# Substitutions in a minibinder against a bacterial SRPBCC domain-containing protein

The target is a bacterial SRPBCC domain-containing protein.

Target sequence: MSTEITREIFIEASPETVYPYLTEQDKASQWFGTITEMEGRPGGRFRVGAHEDLMVTGEFVETVPNRKVVFTWGGIEGLAGGESTVEITLRATDGGTHLTLRHYDLPNEKAAENFGQGWVVHAFPLLKLVAEGGSTEERCFRRVPTPRNPSGNGQVA

Starting binder sequence: RKSKDFQDFNAEEIVKLLKELVKKNPSGKVVARLMLLLELQGDEEKYDQLKEAENGTKEERLKVIEKVLEEMKEENKDNPAGLWFVALIIFK

Here is the predicted structure of the unmutated complex.
Amino acid sequence: MSTEITREIFIEASPETVYPYLTEQDKASQWFGTITEMEGRPGGRFRVGAHEDLMVTGEFVETVPNRKVVFTWGGIEGLAGGESTVEITLRATDGGTHLTLRHYDLPNEKAAENFGQGWVVHAFPLLKLVAEGGSTEERCFRRVPTPRNPSGNGQVA
Amino acid sequence: RKSKDFQDFNAEEIVKLLKELVKKNPSGKVVARLMLLLELQGDEEKYDQLKEAENGTKEERLKVIEKVLEEMKEENKDNPAGLWFVALIIFK
């Protein structure tokens, strides 16, 4: 009865470069919002959000350095809690990392579709940007860059 | 009603909050992050609106920001989790 989604992205950086962006507070906050608590080891907790009505909490269930993290994705405060599970695996490939995200124990297909789109459209591009050495702070008064093609790098098909 | 919190997630409420936060203290960083997200999504129209408004007054910039947020609300009525990710990212 649980609903699950799987989404993928290719990141032009090693698993050793990508993994800290999933487990270390300062690096994770570069792509995932304000993190006020994160202990990226089994039993460690995390808390994300800059506003009390938009907070997420969870707990790391399993970590395998440079290969895998599993954490619970707890309730969004103000939206009534529920608990689901996110598993991220990193596989080294030529030129970088193939990242696979599974999000499961979601309550229904609509929630799964909504979160899958949120991951792919909003979160993954920022993770890729910062893991590849970019910055989320650079865009004042810059020329308009050419839009990226998201379908060519292991994005959800 | 129980643990079906994802079904209570509402694009209207998220955008209302985003508008209030932008009005209270709009910073160049908030706009820059929104423009970055739009660029990565390939939404040239919204990106260009914000870019053009950079040279305007504070009031003119806020008006364009709110217009863009309203367009995102309408486009994401059936996918409110995406707007939630936007809120987390731009109000760092």
């Amino acid at each position: 009865m649980s609903t699950e989604i799987t989404r993928e992205i290719f990141i032009e950086a090693s698993p050793e470069t990508v993994y800290p962006y999933l487990t270390e507070q300062d690096k994770a906050s570069q792509w995932f919002g304000t993190i006020t608590e994160m202990e990226g080891r089994p039993g460690g907790r995390f808390r994300v959000g800059a506003h009390e009505d938009l907070m997420v909490t969870g707990e790391f269930v399993e970590t395998v350095p440079n290969r895998k993290v599993v954490f619970t994705w707890g309730g969004i405060e103000g939206l009534a809690g529920g608990e689901s599970t996110v598993e991220i695996t990193l596989r080294a490939t030529d030129g970088g990392t193939h990242l696979t995200l599974r999000h499961y124990d979601l309550p229904n297909e609509k929630a799964a579709e909504n979160f899958g789109q949120g991951w792919v459209v909003h979160a993954f591009p920022l993770l890729k940007l910062v893991a590849e050495g970019g910055s989320t702070e650079e865009r004042c008064f810059r020329r308009v860059p050419t839009p990226r093609n998201p379908s060519g790098n292991g994005q959800v098909a | 009603r129980k643990s079906k919190d994802f079904q209570d997630f509402n694009a209207e409420e998220i955008v209302k909050l985003l508008k209030e936060l932008v009005k209270k203290n709009p910073s160049g960083k908030v706009v820059a992050r929104l423009m970055l997200l739009l660029e990565l999504q390939g939404d040239e129209e919204k990106y260009d609106q914000l870019k053009e408004a950079e040279n305007g007054t504070k009031e003119e910039r806020l008006k364009v920001i709110e217009k863009v947020l309203e367009e995102m609300k309408e486009e994401n009525k059936d996918n409110p989790a995406g707007l939630w990710f936007v809120a987390l990212i731009i109000f760092k």

All structures and binding effects described here are computed predictions, not measurements.

1. The first mutant combines D78L, A81S and K92Y. In the starting binder, Asp78 forms a backbone hydrogen bond with target Lys110, Ala81 rests against target Asn114 and Phe115, and Lys92 hydrogen-bonds to target Ser29 and Thr34. By the model, the mutant is less likely to bind, and it cannot be placed reliably on the target. Altering polar contacts on both sides of binder helix 5 may loosen it, but the individual effects cannot be separated. The starting design remains the current lead.

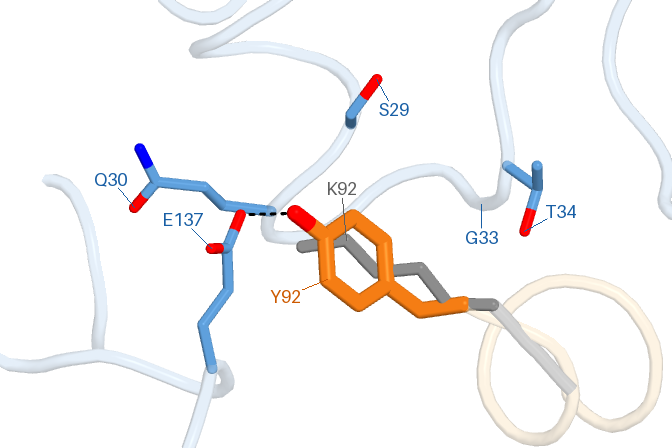
K92Y near target Ser29, Gly33 and Thr34, with the old side chain in gray, the new one in orange and target residues in blue. Throughout, dashed lines are the polar contacts of just the one model drawn; the discussion ignores those that don't recur across predictions.

2. D5K, A32S and W84F alter binder residues that touch, respectively, target Ala80, target Arg139 and the hydrophobic patch of target Leu54, Val56 and Ile76. Predicted binding is essentially unchanged, and the mutant is not retained. The binder shifts, losing backbone hydrogen bonds to target Lys110 and His122. Lys5 finds no lasting partner, Ser32 gains a backbone hydrogen bond with Arg139, and Phe84 still covers Leu54 and Val56. Gains and losses may cancel.

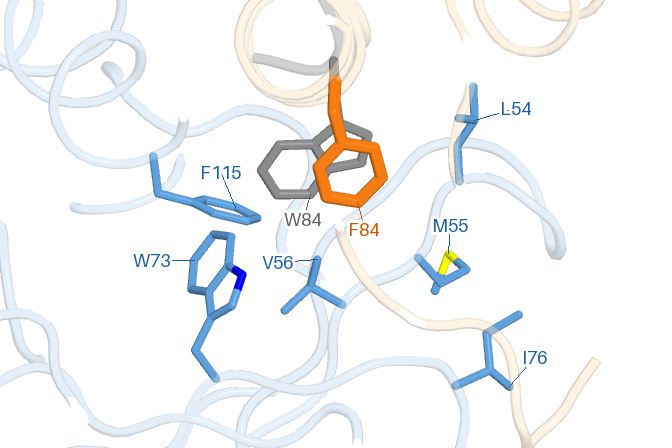
W84F among target Leu54, Val56, Trp73 and Ile76.

3. L17H, L36D and L40I replace three interface leucines. Binder Leu17 lies against target His51 and Leu54, while Leu36 and Leu40, on helix 2, share the target surface formed by Pro125, Leu126, Leu129 and Thr136. The calculation disfavors the combination and finds no dependable binding arrangement, so it is dropped. Burying aspartate against leucines is a plausible cost, though the other substitutions may contribute.

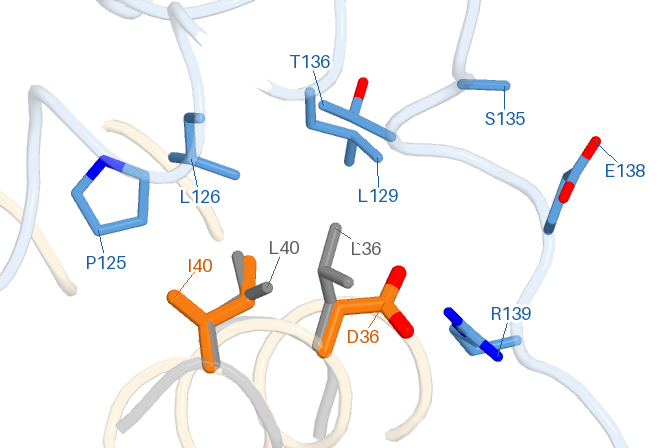
L36D and L40I laid onto the earlier design's pose, near target Pro125, Leu126 and Leu129.

4. The next mutant carries Q7K, E54Y and F91L. Binder Gln7 has no persistent contact, Glu54 on helix 3 lies against target Phe141, and Phe91 grazes target Thr34 and Ala50. These substitutions are predicted to strengthen binding, and all three enter the current lead. Lys7 forms a backbone-to-backbone hydrogen bond with target Gly78, Tyr54 keeps the Phe141 contact, and Leu91 brushes target Ala50 and Leu54. An aromatic ring probably suits Phe141 better than a carboxylate does, although its contribution is not isolated.

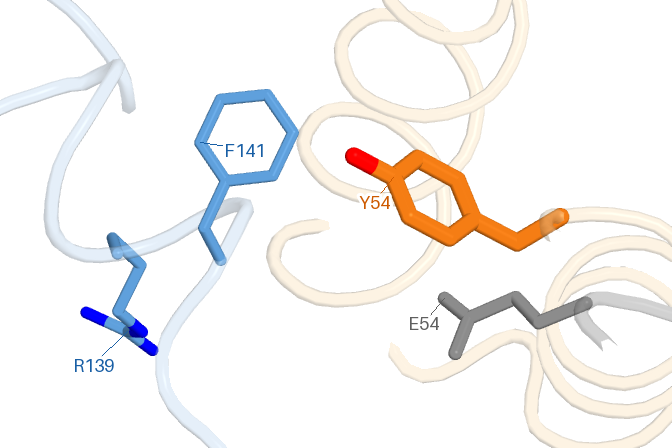
E54Y beside target Arg139 and Phe141.

5. L36Y is paired with A87G. Binder Leu36 now sits against target Leu126, Thr136, Arg139 and Cys140, and Ala87 in helix 5 only skims target Leu54. The pair is predicted to weaken binding and is set aside. Tyr36 exchanges Thr136 for target Leu129, Gly87 still skims Leu54, and further contacts appear elsewhere, so the contacts do not explain the decline. Glycine may destabilize the helix, or tyrosine may fit less well than leucine.

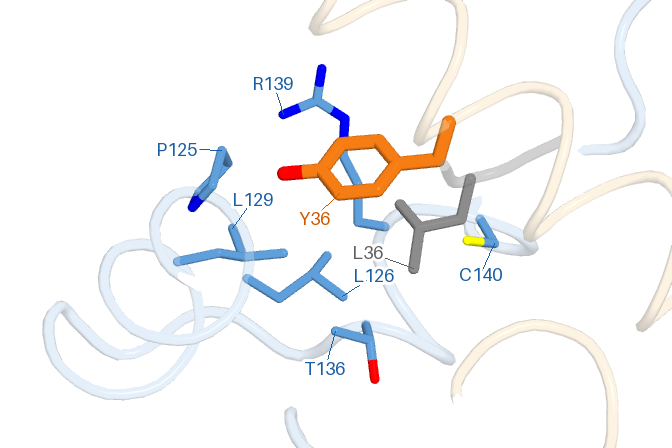
L36Y among target Leu126, Leu129, Thr136, Arg139 and Cys140.

6. E39W, P80H and A81H replace binder Glu39, which forms a salt bridge with target Arg139, and Pro80 and Ala81, which lie by target Asn114. The model rates this mutant less likely to bind, and the current lead stands. Trp39 lies along the target loop from Val144 to Pro147, His80 has no stable partner, and His81 reaches target Ala111, Asn114 and Phe115. The binder also moves, losing contacts at its Ala32, Leu36 and Trp84, which may outweigh the new packing.

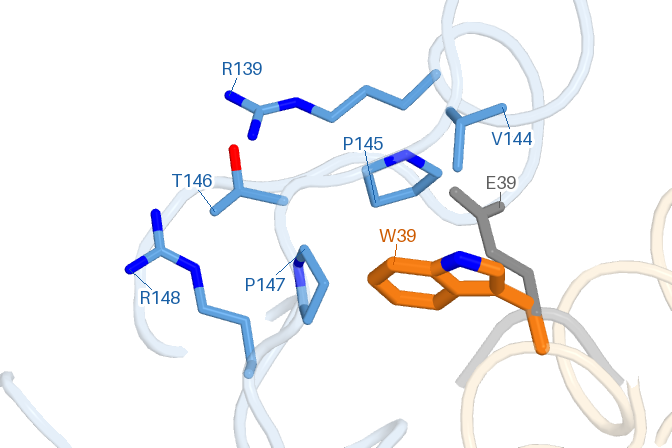
E39W near target Arg139 and the loop from Val144 to Arg148.

7. K7A, E39R and E44N affect binder Lys7, with its backbone bond to target Gly78, Glu39, paired with target Arg139, and Glu44, which has no regular partner. The calculation neither favors nor disfavors the mutant, and it is not kept. In a shifted pose, Ala7 grazes target Asn108, Arg39 approaches the like-charged target Arg143, and Asn44 remains free. The tolerance suggests that the salt bridge is dispensable, perhaps because water screens charges here.

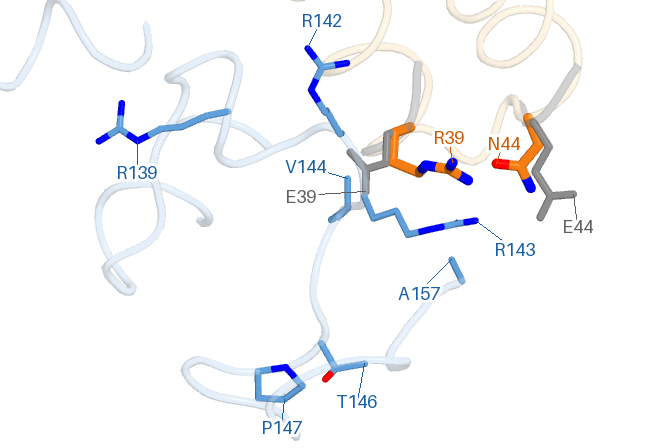
E39R and E44N near target Arg139, Arg142 and Arg143.

8. R33A, L37F and I89E are made together. Binder Arg33 lightly touches target Glu137 and Cys140, Leu37 contacts target Leu126, and Ile89 in helix 5 rests on target Phe32 and Leu126. The mutant is predicted to weaken binding greatly and is discarded. No credible complex emerges. Glutamate between hydrophobic side chains is a likely cause, but crowding by Phe37 or the loss of arginine could also matter.

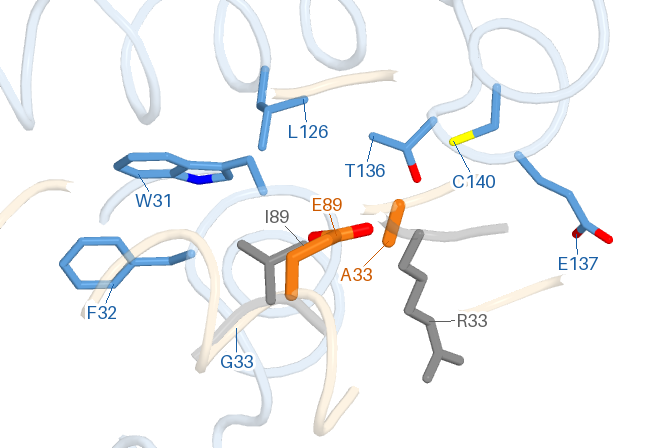
I89E and R33A near target Phe32, Leu126 and Glu137.

9. E39L and L40F change neighbors on binder helix 2, where Glu39 pairs with target Arg139 and Leu40 covers target Pro125 and Leu126. By the model, binding becomes far less likely, and the current lead is unchanged. The binder's position on the target is unresolved. Since mutant 7 tolerates losing the salt bridge, suspicion falls on the bulk of Phe40, although neither substitution is tested alone.

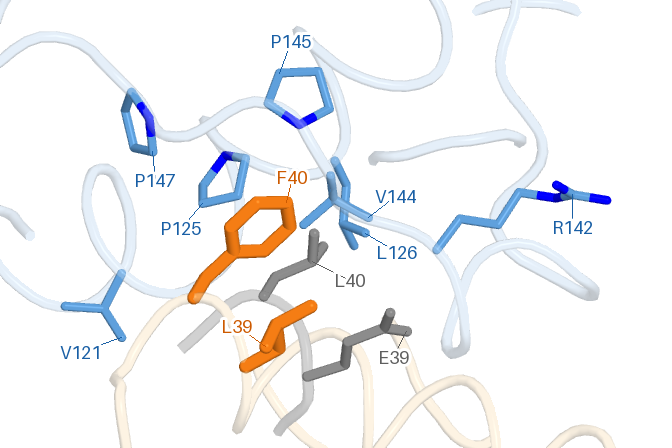
L40F and E39L near target Pro125, Leu126, Arg142 and Val144.

10. Y47F removes the hydroxyl from a residue in binder helix 3 that has no sustained target contact. The calculation favors this substitution, which joins the current lead. Phe47 lies against target Arg143, binder Tyr54 reaches target Pro145, and binder Asn55 hydrogen-bonds to that proline's backbone. The less polar ring presumably lets helix 3 settle closer to the target loop.

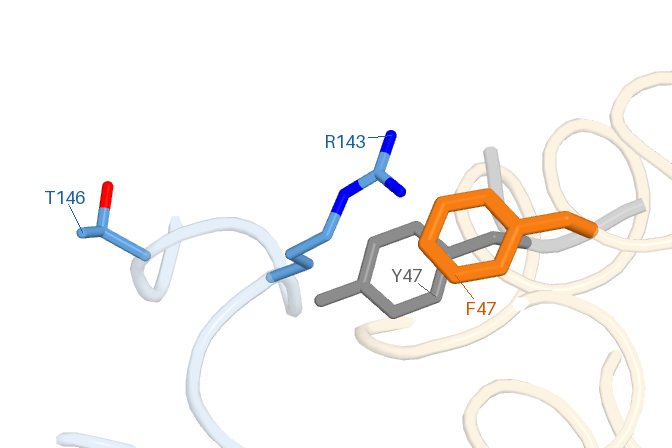
Y47F beside target Arg143 and Thr146.

11. L18P and L21F both fall in binder helix 1, where Leu18 makes no consistent contact and Leu21 touches target His51. The pair is strongly disfavored by the calculation and is abandoned. The model yields no trustworthy placement. Proline lacks the amide hydrogen that a helix needs and may distort it, while phenylalanine may be too large for position 21.

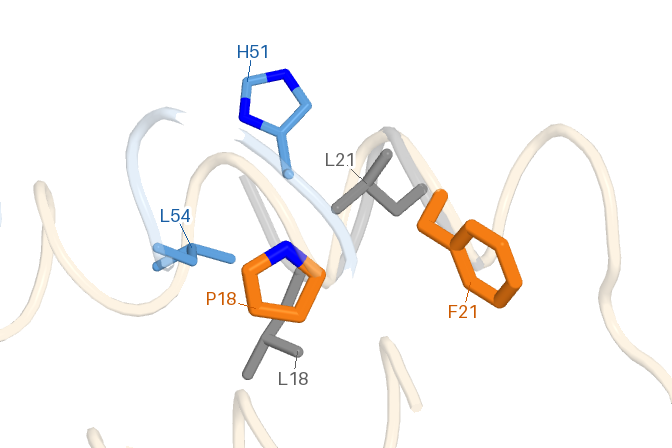
L21F and L18P laid onto the earlier design's pose, near target His51 and Leu54.

12. A81I and W84F modify binder helix 5. Ala81 contacts target Asn114, while Trp84 hydrogen-bonds to the backbone of target Leu54 and nestles among target Leu54, Val56, Trp73 and Ile76. This mutant is more likely to bind, by the model, and becomes the current lead. Ile81 extends to target Phe115, and Phe84 gives up the hydrogen bond and Trp73 but adds target Met55. Because W84F also appears in the neutral mutant 2, fuller hydrophobic packing by Ile81 is a reasonable but unproven explanation.

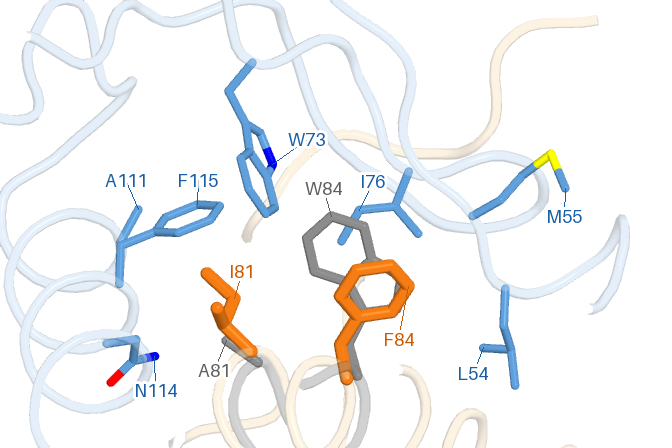
W84F and A81I near target Leu54, Met55, Ile76, Asn114 and Phe115.

13. L21I, N76Y and V86I replace binder Leu21, against target His51, Asn76, with no steady partner in helix 4, and Val86, against target His122. The set is predicted to strengthen binding and is carried forward. Ile21 and Ile86 keep their predecessors' partners, Tyr76 brushes His122, and binder Asn79 gains a hydrogen bond to target Asn114. A backbone bond to His122 and a salt bridge to target Arg142 disappear. A subtly better fit may be responsible, but the contacts single out no substitution.

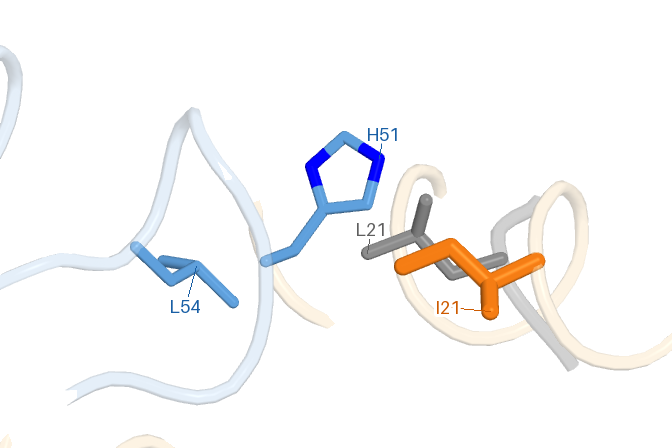
L21I beside target His51 and Leu54.

14. L17F enlarges a residue in binder helix 1 that rests on target Leu54. The model finds binding about as likely as before, so leucine stays. Phe17 spreads across target His51, Asp53 and Leu54, while binder Leu88 loses target Val48. There appears to be room for a ring here, but no net benefit.

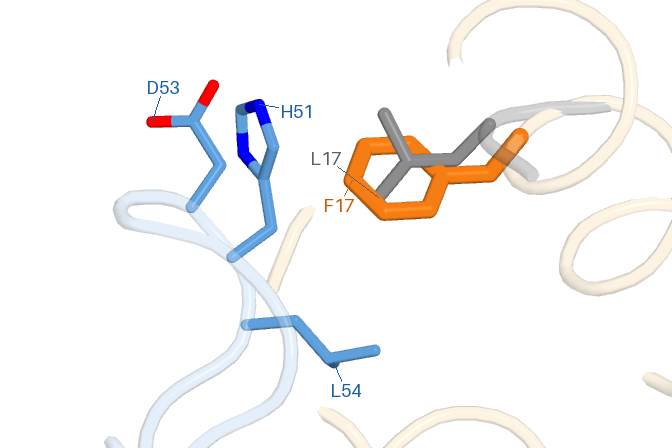
L17F against target His51, Asp53 and Leu54.

15. I21F alters the helix 1 residue that contacts target His51. A large weakening of binding is predicted, and isoleucine is retained. Phe21 does not hold the His51 contact, and binder Arg33 and Tyr54 lose target Cys140 and Pro145. The ring probably disturbs the binder's helix packing, which suggests that proline need not be the only problem in mutant 11.

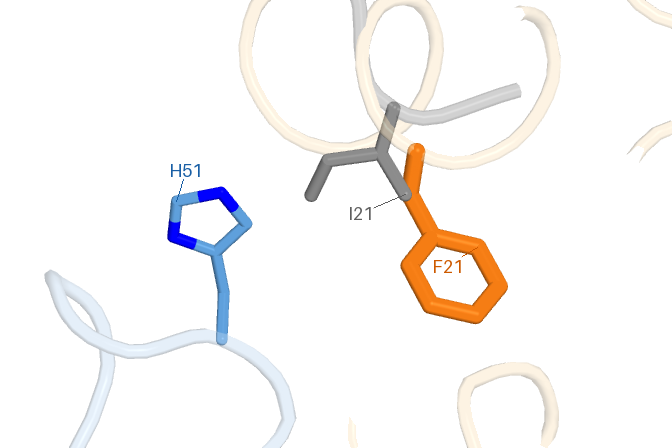
I21F near target His51.

16. L37D places a carboxylate on binder helix 2, where Leu37 now only grazes target His122. The substitution is favored by the calculation and is adopted. Asp37 hydrogen-bonds to His122, while binder Gln41 loses its own bond to that residue. Binder Phe84 gains target Gly49, and Leu88 and Lys92 gain target Gly33. A short hydrogen-bond acceptor seems to serve the imidazole better than a marginal hydrophobic contact does.

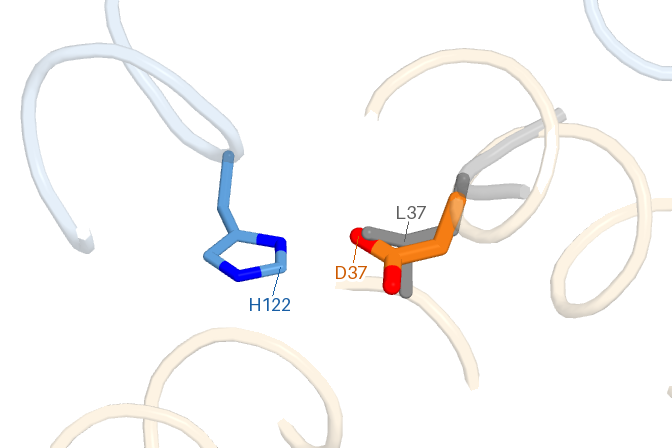
L37D beside target His122.

Mutant 16 is the best design overall. It carries Q7K, L21I, L37D, Y47F, E54Y, N76Y, A81I, W84F, V86I and F91L, has a confidently modelled interface, and is predicted to be far more likely to bind than the starting design.

Final binder sequence: RKSKDFKDFNAEEIVKLLKEIVKKNPSGKVVARLMLDLELQGDEEKFDQLKEAYNGTKEERLKVIEKVLEEMKEEYKDNPIGLFFIALIILK

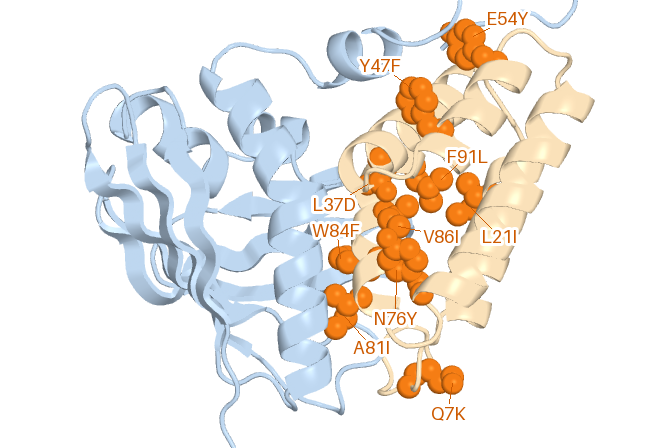
The final complex, with the target in pale blue, the binder in pale orange and side chains that differ from the start as orange spheres.

The predictions favor a hydrophobic face on binder helix 5. Ile81 meets target Phe115, Phe84 covers target Leu54 and Val56, and Ile86 and Ile89 lie against target His122. Binder Phe85, which reaches target Phe32, Phe115 and Trp119, and Leu88 also carry this face, although neither is varied. On helix 2, the predictions favor leucines at 36 and 40, near target Cys140 and Leu126, and an aspartate at 37 for His122. Binder Glu39 complements the target's arginines but appears replaceable. On helix 3, aromatic residues at 47 and 54 suit the target loop from Phe141 to Pro145, while helix 1 is best served by an aliphatic residue at 21, facing target His51.

The clearest substitution to avoid is phenylalanine at binder position 21. Evidence from combined mutants also argues against acidic residues at 36 and 89, aromatic rings at 36 and 40, and proline at 18 or glycine at 87 within helices. Across the series, the predictions favor side chains matched to their partners in size and polarity, since added contacts alone do not reliably improve a design.